Scientist: The target is a STAS domain-containing protein from Polynucleobacter: MPYTLPSTLTQQNALAVEADGLRDLAKLERVDCAALSDFDSSALAVLIAWQKKLRQVQRELILVSPPPKLCVLAQVYGVAELLGTPAA

The starting binder is a nanobody, numbered sequentially rather than by an antibody scheme: QVQLQESGGGLVQPGGSLRLSCAASGRTSSNDYFSWFRQAPGKEREFVATADYDVSSIFYADSVQGRFTVSRDNAKNTVYLQMNSLKPEDTAVYYCAIIEVLSSTSLRKYWGQGTQVTVSS

This is the structural model for those sequences.
Amino acid sequence: MPYTLPSTLTQQNALAVEADGLRDLAKLERVDCAALSDFDSSALAVLIAWQKKLRQVQRELILVSPPPKLCVLAQVYGVAELLGTPAA
Amino acid sequence: QVQLQESGGGLVQPGGSLRLSCAASGRTSSNDYFSWFRQAPGKEREFVATADYDVSSIFYADSVQGRFTVSRDNAKNTVYLQMNSLKPEDTAVYYCAIIEVLSSTSLRKYWGQGTQVTVSS
Repeated sequence: MPYTLPSTLTQQNALAVEADGLRDLAKLERVDCAALSDFDSSALAVLIAWQKKLRQVQRELILVSPPPKLCVLAQVYGVAELLGTPAA
Repeated sequence: QVQLQESGGGLVQPGGSLRLSCAASGRTSSNDYFSWFRQAPGKEREFVATADYDVSSIFYADSVQGRFTVSRDNAKNTVYLQMNSLKPEDTAVYYCAIIEVLSSTSLRKYWGQGTQVTVSS
């Protein structure tokens, strides 16, 4: 069963979302991003934190349907490879 | 393809302001993202700002947040970077870039040739 991201992921709720995802690392091997529409760079910070925790236990973060804006943001911050989003 | 022409660089004193322009010609799309990067001597090129096509959603690097602003002149198909409260550490060659979203799994990036900004007393 995937972890479903909320439609809003900003500085105001990033810590709560990060902690919520860490409650069940198995769900983070399939993160459904389809609803995500309102976000800032805090969304990247959450995903990075999840990927680091997952790799500590030999697992990988997999993003499903990441919105184009998130992929571009990952690209310009240099974390596209880390997060598995498209890179230019 | 897409061609990018930056302009507006120059010499300015600390605390001053400068406005850079990036004119895009050739094929452009509402799915393109406009980005500004900069490269100081001896350093790697670093992210400054990125915006969607309409400049309705803008992300800034922490080092420039609150001092730099992106805007667009629809009539000229030109994106601007307004740089206020300039510091010596803002000295760099500034590059305009377009990140083209080709599909859900593919991006392409185009670079301009750069414009020099020097902040010095």

How does it sit?

Colleague: Every structure and outcome here is a computed prediction, not a measurement. The nanobody lies along a target helix. Its Tyr33 in CDR1 meets target Lys69 and Val72. In CDR2, Ser57 hydrogen-bonds to that lysine, and Phe59 nestles against target Phe39, Asp40, Lys69 and Leu73. Framework Phe37 and Phe47 cover target Val76, with Phe47 also reaching target Tyr77. In CDR3, Ile99 meets target Val72, Val101 meets target Pro68, and Leu107 rests against target Gln75, Pro86 and Ala88.

Scientist: Does F59L with L107S improve complementarity at the interface?

Colleague: No, predicted binding worsens greatly, and no reliable pose emerges. Leucine lacks the broad ring of binder Phe59, and serine is smaller and more polar than binder Leu107, so both edits probably give up buried surface. The starting design remains the incumbent, the best so far and the basis for new edits.

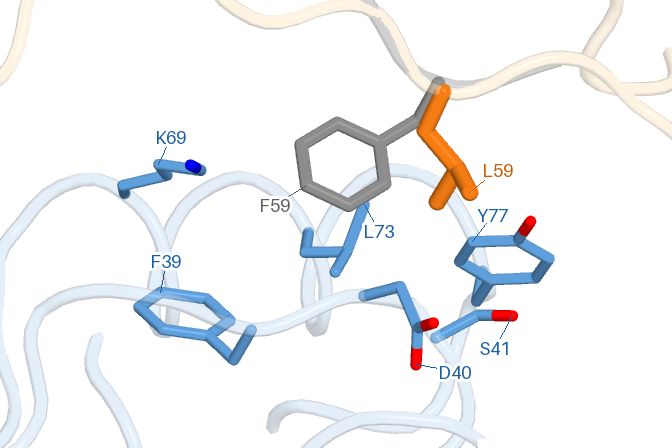
F59L is overlaid on the earlier pose near target Phe39, Asp40, Lys69 and Leu73, with the old side chain gray, the new one orange and target residues blue. The close-ups each come from a single predicted structure, whose polar contacts are dashed; the text goes by what most predictions agree on, which may be fewer bonds.

Scientist: Can I order Y33G with S35I without worrying about losing binding?

Colleague: No, expect a steep drop. The mutant cannot be placed with confidence. Glycine removes the CDR1 ring that covers target Lys69 and Val72, while isoleucine adds bulk where serine only grazes target Val76. Either could be responsible.

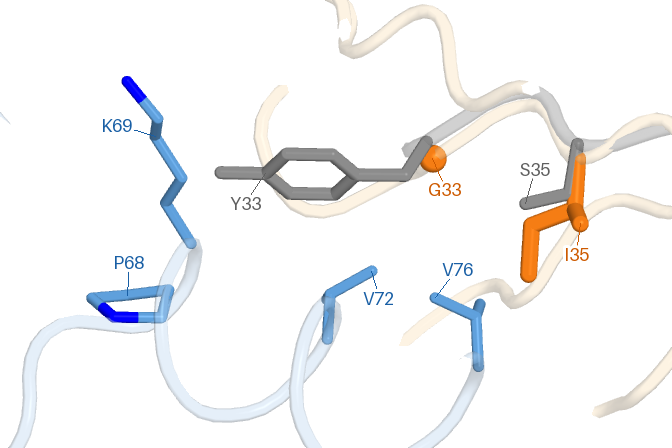
Y33G and S35I are overlaid on the earlier pose beside target Lys69, Val72 and Val76.

Scientist: Would the nanobody bind better or worse after Y33W, V55G and S57D?

Colleague: Better, by prediction, and this mutant becomes the incumbent. Binder Trp33 covers target Lys69 and Val72 with a larger ring, and binder Asp57 replaces a hydrogen bond with a salt bridge to that lysine. Binder position 55 has no lasting contact before or after. Elsewhere, the backbone of binder Tyr60 gains a hydrogen bond to target Tyr77, and binder Leu107 trades target Ala88 for Val72. Charge pairing and broader packing plausibly help, but the edits share the credit.

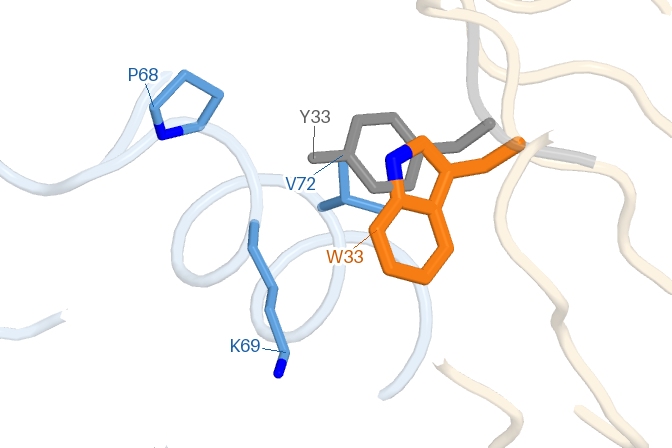
Y33W is shown with target Pro68, Lys69 and Val72.

Scientist: Explain briefly how I99V with L107F changes binding.

Colleague: It severely erodes predicted binding, leaving no dependable pose. Both original CDR3 residues touch target Val72. Valine shortens one and phenylalanine enlarges the other, so staying hydrophobic seems insufficient when the shape changes.

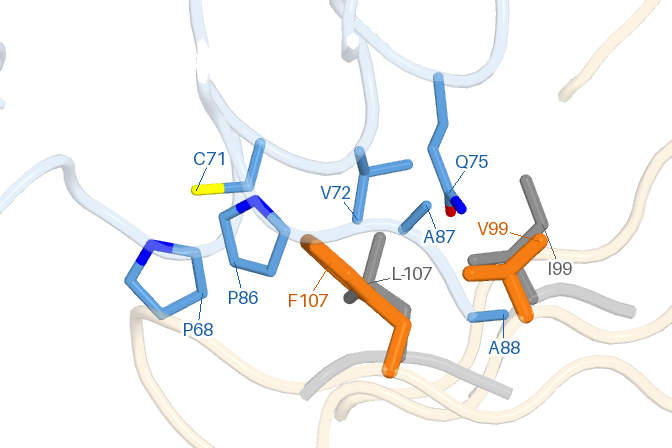
L107F and I99V are shown with target Cys71, Val72, Gln75 and Pro86.

Scientist: Do D57N and F59L improve the fit?

Colleague: No, modelled binding is far worse. Binder Asn57 hydrogen-bonds to target Lys69 but, being neutral, forms no salt bridge. Binder Leu59 keeps target Leu73 and loses Asp40 and Lys69. Binder Tyr60 also loses its bond to target Tyr77, and binder Leu107 leaves target Val72, suggesting that the loosening spreads beyond CDR2.

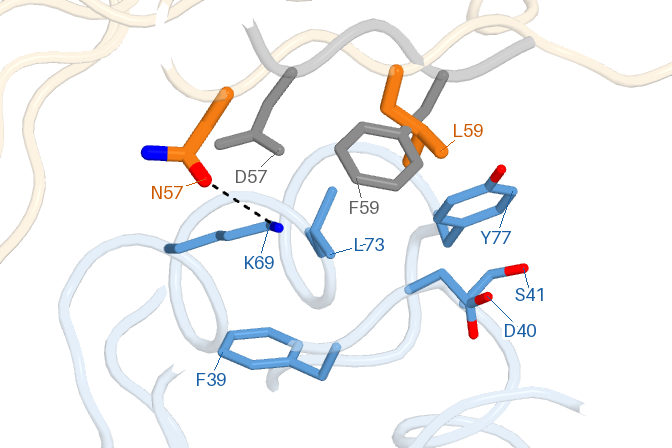
F59L and D57N are shown with target Asp40, Lys69, Leu73 and Tyr77.

Scientist: Can I order D57S with S104D and keep binding?

Colleague: No, binding is predicted to drop. Binder Ser57 only brushes target Lys69, and the salt bridge is gone. In CDR3, Asp104 skims target Pro86, much as serine does, while binder Leu107 regains target Ala88. The lost charge pair is the likelier cause, though it isn't isolated.

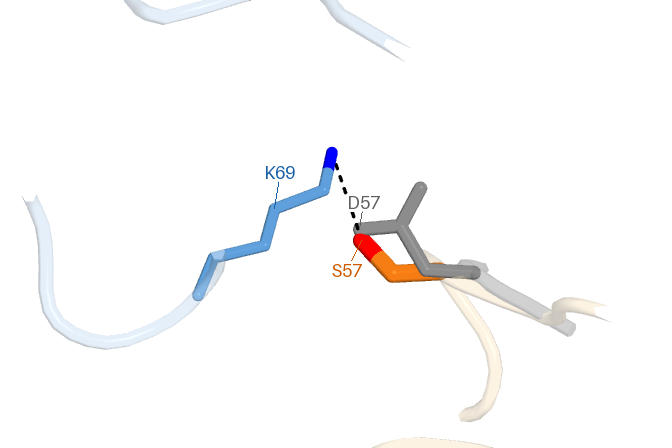
D57S is shown with target Lys69.

Scientist: Better or worse after D57F, F59Y and I99V?

Colleague: Much worse, the prediction says, with no trustworthy placement. Phenylalanine cannot pair with the charge of target Lys69, tyrosine adds a hydroxyl to the ring lying against target Leu73, and valine offers less reach toward target Val72. Their effects can't be separated.

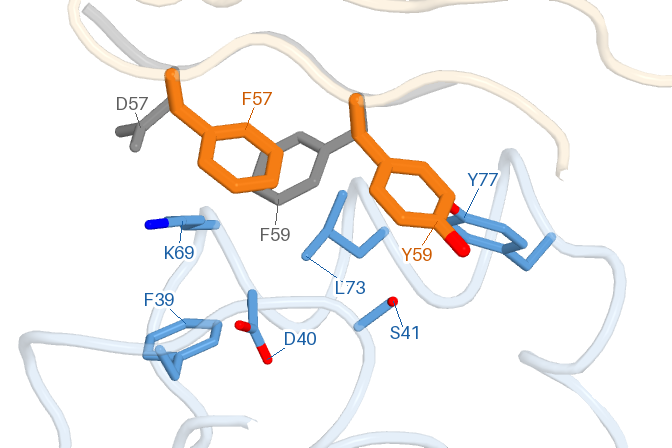
F59Y and D57F are overlaid on the earlier pose near target Asp40, Lys69 and Leu73.

Scientist: How do S104M and R108L change binding?

Colleague: They sharply erode computed binding, and the pose becomes uncertain. In the incumbent's CDR3, Ser104 only grazes target Cys71 and Pro86, and Arg108 hardly reaches target Ala88. Such faint contacts don't explain the loss, though hydrophobic replacements might disturb the loop.

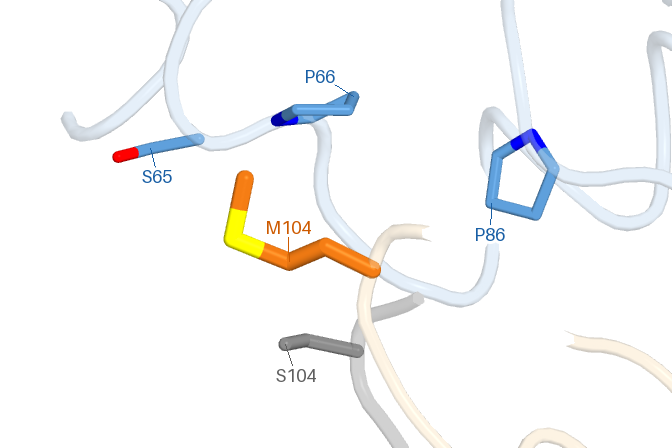
S104M is shown with target Ser65, Pro66 and Pro86.

Scientist: Does S104L with T105V improve complementarity?

Colleague: No, predicted binding falls a long way, with no convincing pose. Both small polar binder residues sit at the fringe, by target Pro86. Their contacts offer little explanation, but these positions may prefer side chains that interact well with water.

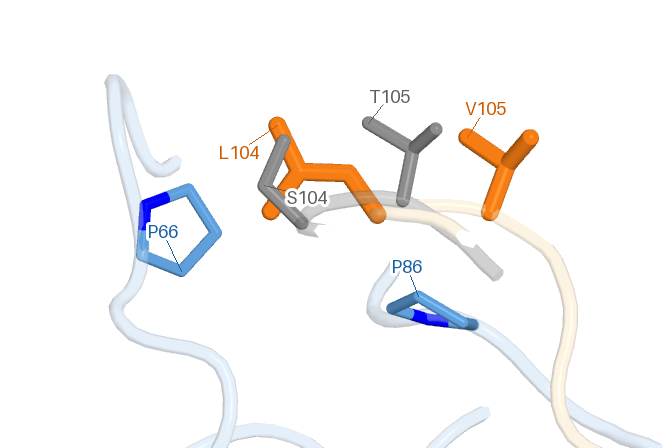
S104L and T105V are shown with target Pro66 and Pro86.

Scientist: Is a mutant with I99R, S106V and R108K safe to order?

Colleague: No, expect a large loss, and no pose is reliable. Arginine puts a long, charged side chain where binder Ile99 meets hydrophobic target Val72, a plausible mismatch. Binder Ser106 and Arg108 only skim target Pro86 and Ala88, respectively, but those edits may contribute.

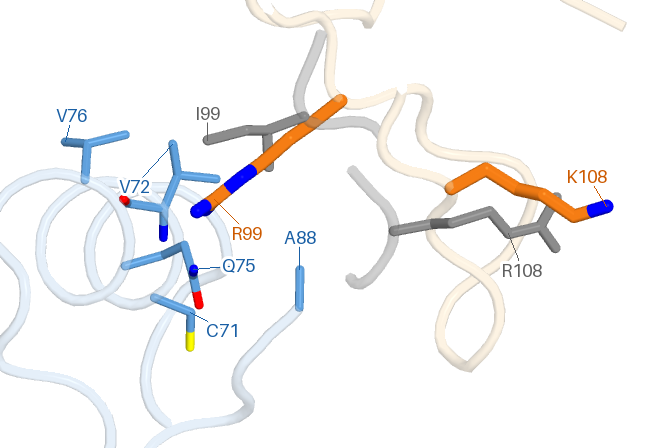
I99R and R108K are overlaid on the earlier pose near target Val72, Gln75, Val76 and Ala88.

Scientist: Would binding be better or worse after V101E, L107M and K109R?

Colleague: Far worse, as modelled, with no settled pose. Glutamate brings charge to a nonpolar contact with target Pro68. Methionine replaces the branched leucine against target Val72 and Gln75 with a more flexible chain, and arginine enlarges the residue against target Ala88. Any of these could upset CDR3.

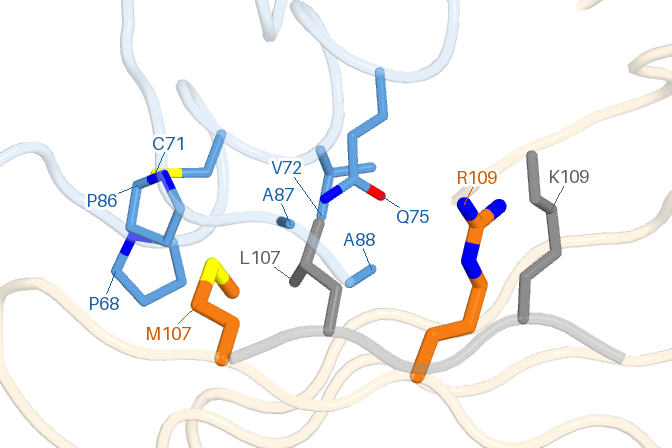
L107M and K109R are shown with target Val72, Gln75, Pro86 and Ala88.

Scientist: What do D54S and K109S do?

Colleague: They boost predicted binding, giving a new incumbent. Position 54 in CDR2 makes no sustained contact with either side chain. Binder Ser109 only brushes target Ala88, where lysine rests against it, and binder Leu107 picks up that alanine. The smaller residue may let CDR3 settle, although removing the aspartate could also matter.

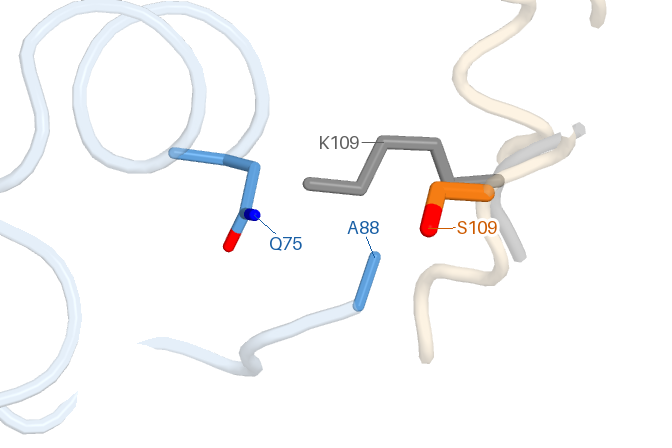
K109S is shown with target Gln75 and Ala88.

Scientist: Do T105S and L107D make the interface more complementary?

Colleague: No, computed binding worsens drastically, and the mutant has no clear placement. The incumbent's Leu107 sits among target Cys71, Val72, Gln75, Pro86 and Ala88. Burying a short, charged aspartate in that largely nonpolar patch is probably costly. Binder Thr105 only grazes target Pro86, making its edit the lesser suspect.

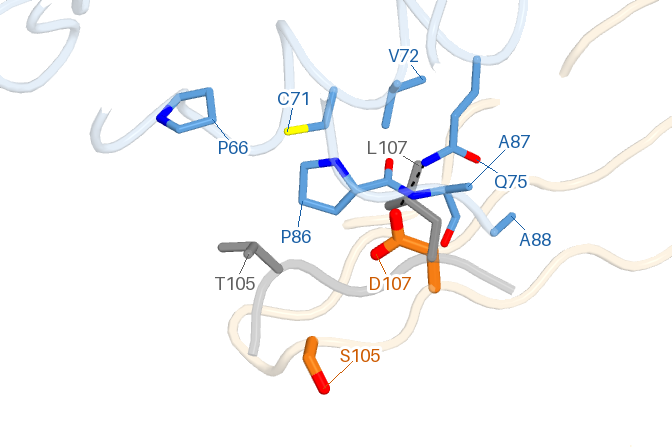
L107D and T105S are shown with target Cys71, Val72, Gln75, Pro86 and Ala88.

Scientist: Can I order W33Y with D57S without losing binding?

Colleague: No, binding is expected to drop. Binder Tyr33 keeps target Val72 but loses Lys69, and binder Ser57 touches that lysine without a salt bridge. Both edits appear to loosen the hold on one residue, whose long hydrocarbon stem suits a ring and whose charged tip suits an acid.

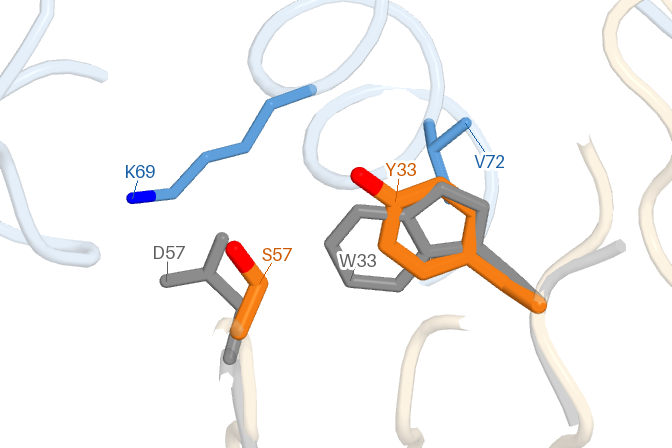
W33Y and D57S are shown with target Lys69 and Val72.

Scientist: And W33Y with T105N, better or worse?

Colleague: Worse, according to the prediction. Binder Tyr33 again loses target Lys69, even with binder Asp57 retained. Binder Asn105 skims target Pro86 just as threonine does. That suggests the larger tryptophan ring matters in itself, although the CDR3 edit can't be excluded.

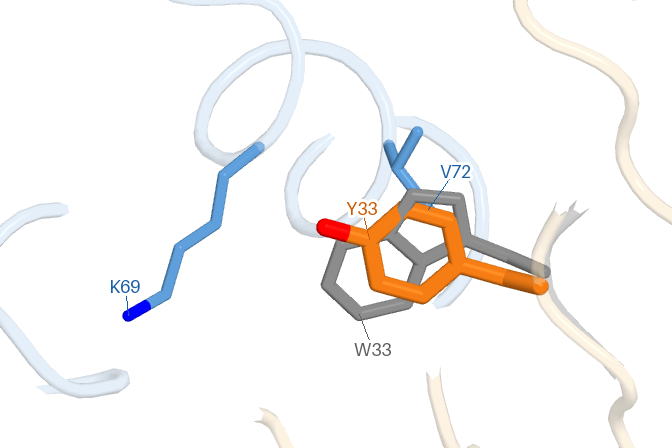
W33Y is shown with target Lys69 and Val72.

Scientist: Explain how D57R with L107Q changes binding.

Colleague: It erodes modelled binding heavily, leaving no credible pose. Arginine puts a positive charge beside positive target Lys69, and glutamine brings a polar amide to the leucine's patch around target Val72 and Pro86. Repulsion and poorer packing may both contribute.

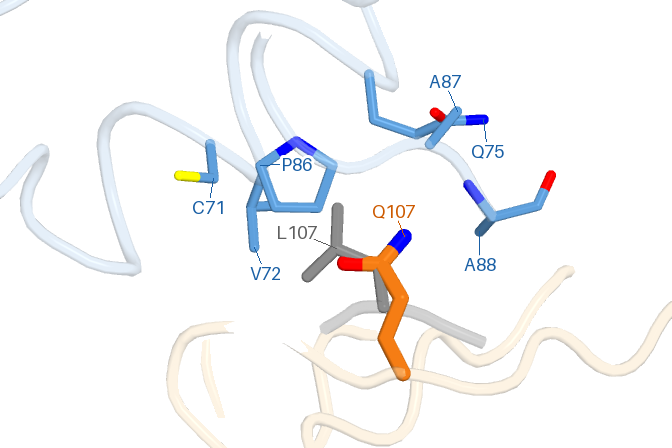
L107Q is overlaid on the earlier pose among target Cys71, Val72, Gln75, Pro86 and Ala88.

Scientist: Do F34M and S106G improve the fit?

Colleague: Predicted binding does improve, and this mutant becomes the incumbent. The contacts don't show why. Position 34 in CDR1 has no persistent target contact either way, and binder Gly106 grazes target Pro86 as serine does. Methionine might adjust the nanobody's internal packing, or glycine might ease the turn beside binder Leu107.

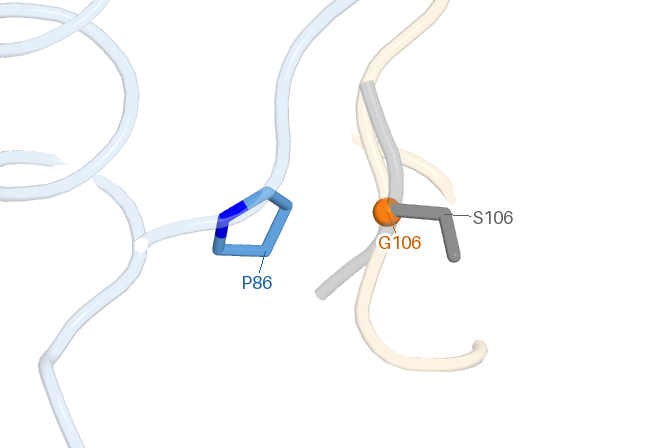
S106G is shown with target Pro86.

Scientist: Can I order W33Y, D57S and S109T together without worry?

Colleague: No, predicted binding drops, so the incumbent stays. Binder Thr109 gains hydrogen bonds to target Gln75 and the backbone of target Ala88, which serine merely brushes. However, binder Leu107 loses that alanine, binder Tyr33 loses target Lys69, and binder Ser57 scarcely reaches the lysine. The new bonds apparently don't repay the lost packing and salt bridge.

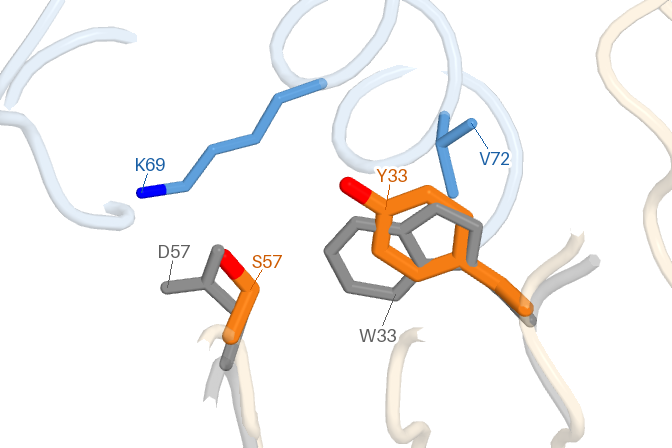
W33Y and D57S are shown beside target Lys69 and Val72.

Scientist: Which design is best overall?

Colleague: The one carrying Y33W, F34M, D54S, V55G, S57D, S106G and K109S. It is predicted to bind far better than the start, with a confidently modelled interface. Its sequence is: QVQLQESGGGLVQPGGSLRLSCAASGRTSSNDWMSWFRQAPGKEREFVATADYSGSDIFYADSVQGRFTVSRDNAKNTVYLQMNSLKPEDTAVYYCAIIEVLSSTGLRSYWGQGTQVTVSS

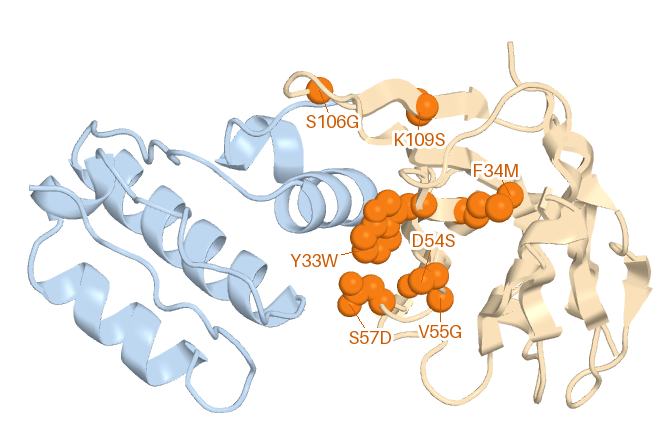
The whole final complex shows the target in pale blue and the binder in pale orange, with side chains that differ from the start as orange spheres.

Scientist: So what does this target want from a binder?

Colleague: Since the edits come in groups, each preference is an inference. The predictions favor surrounding target Lys69 with an acid and aromatic rings: binder Asp57 for the salt bridge, Trp33 spanning to target Val72, and Phe59 reaching target Asp40 and Leu73. They also favor keeping branched hydrophobic side chains in CDR3, with Ile99 on target Val72, Val101 on target Pro68, and Leu107 between the target's helix and its Pro86 and Ala88. Framework Phe37 and Phe47 cover target Val76, and the backbone of binder Tyr60 bonds to target Tyr77, though no mutant probes those positions.

At the rim, small residues such as binder Gly106 and Ser109 fit the favored design. The predictions argue against neutral or positive residues at binder position 57, shrinking the rings at 33 or 59, adding charge at 99, 101 or 107, reshaping Leu107, and putting hydrophobic bulk at 104. They give little reason to trade the hold on target Lys69 for extra hydrogen bonds at the edge.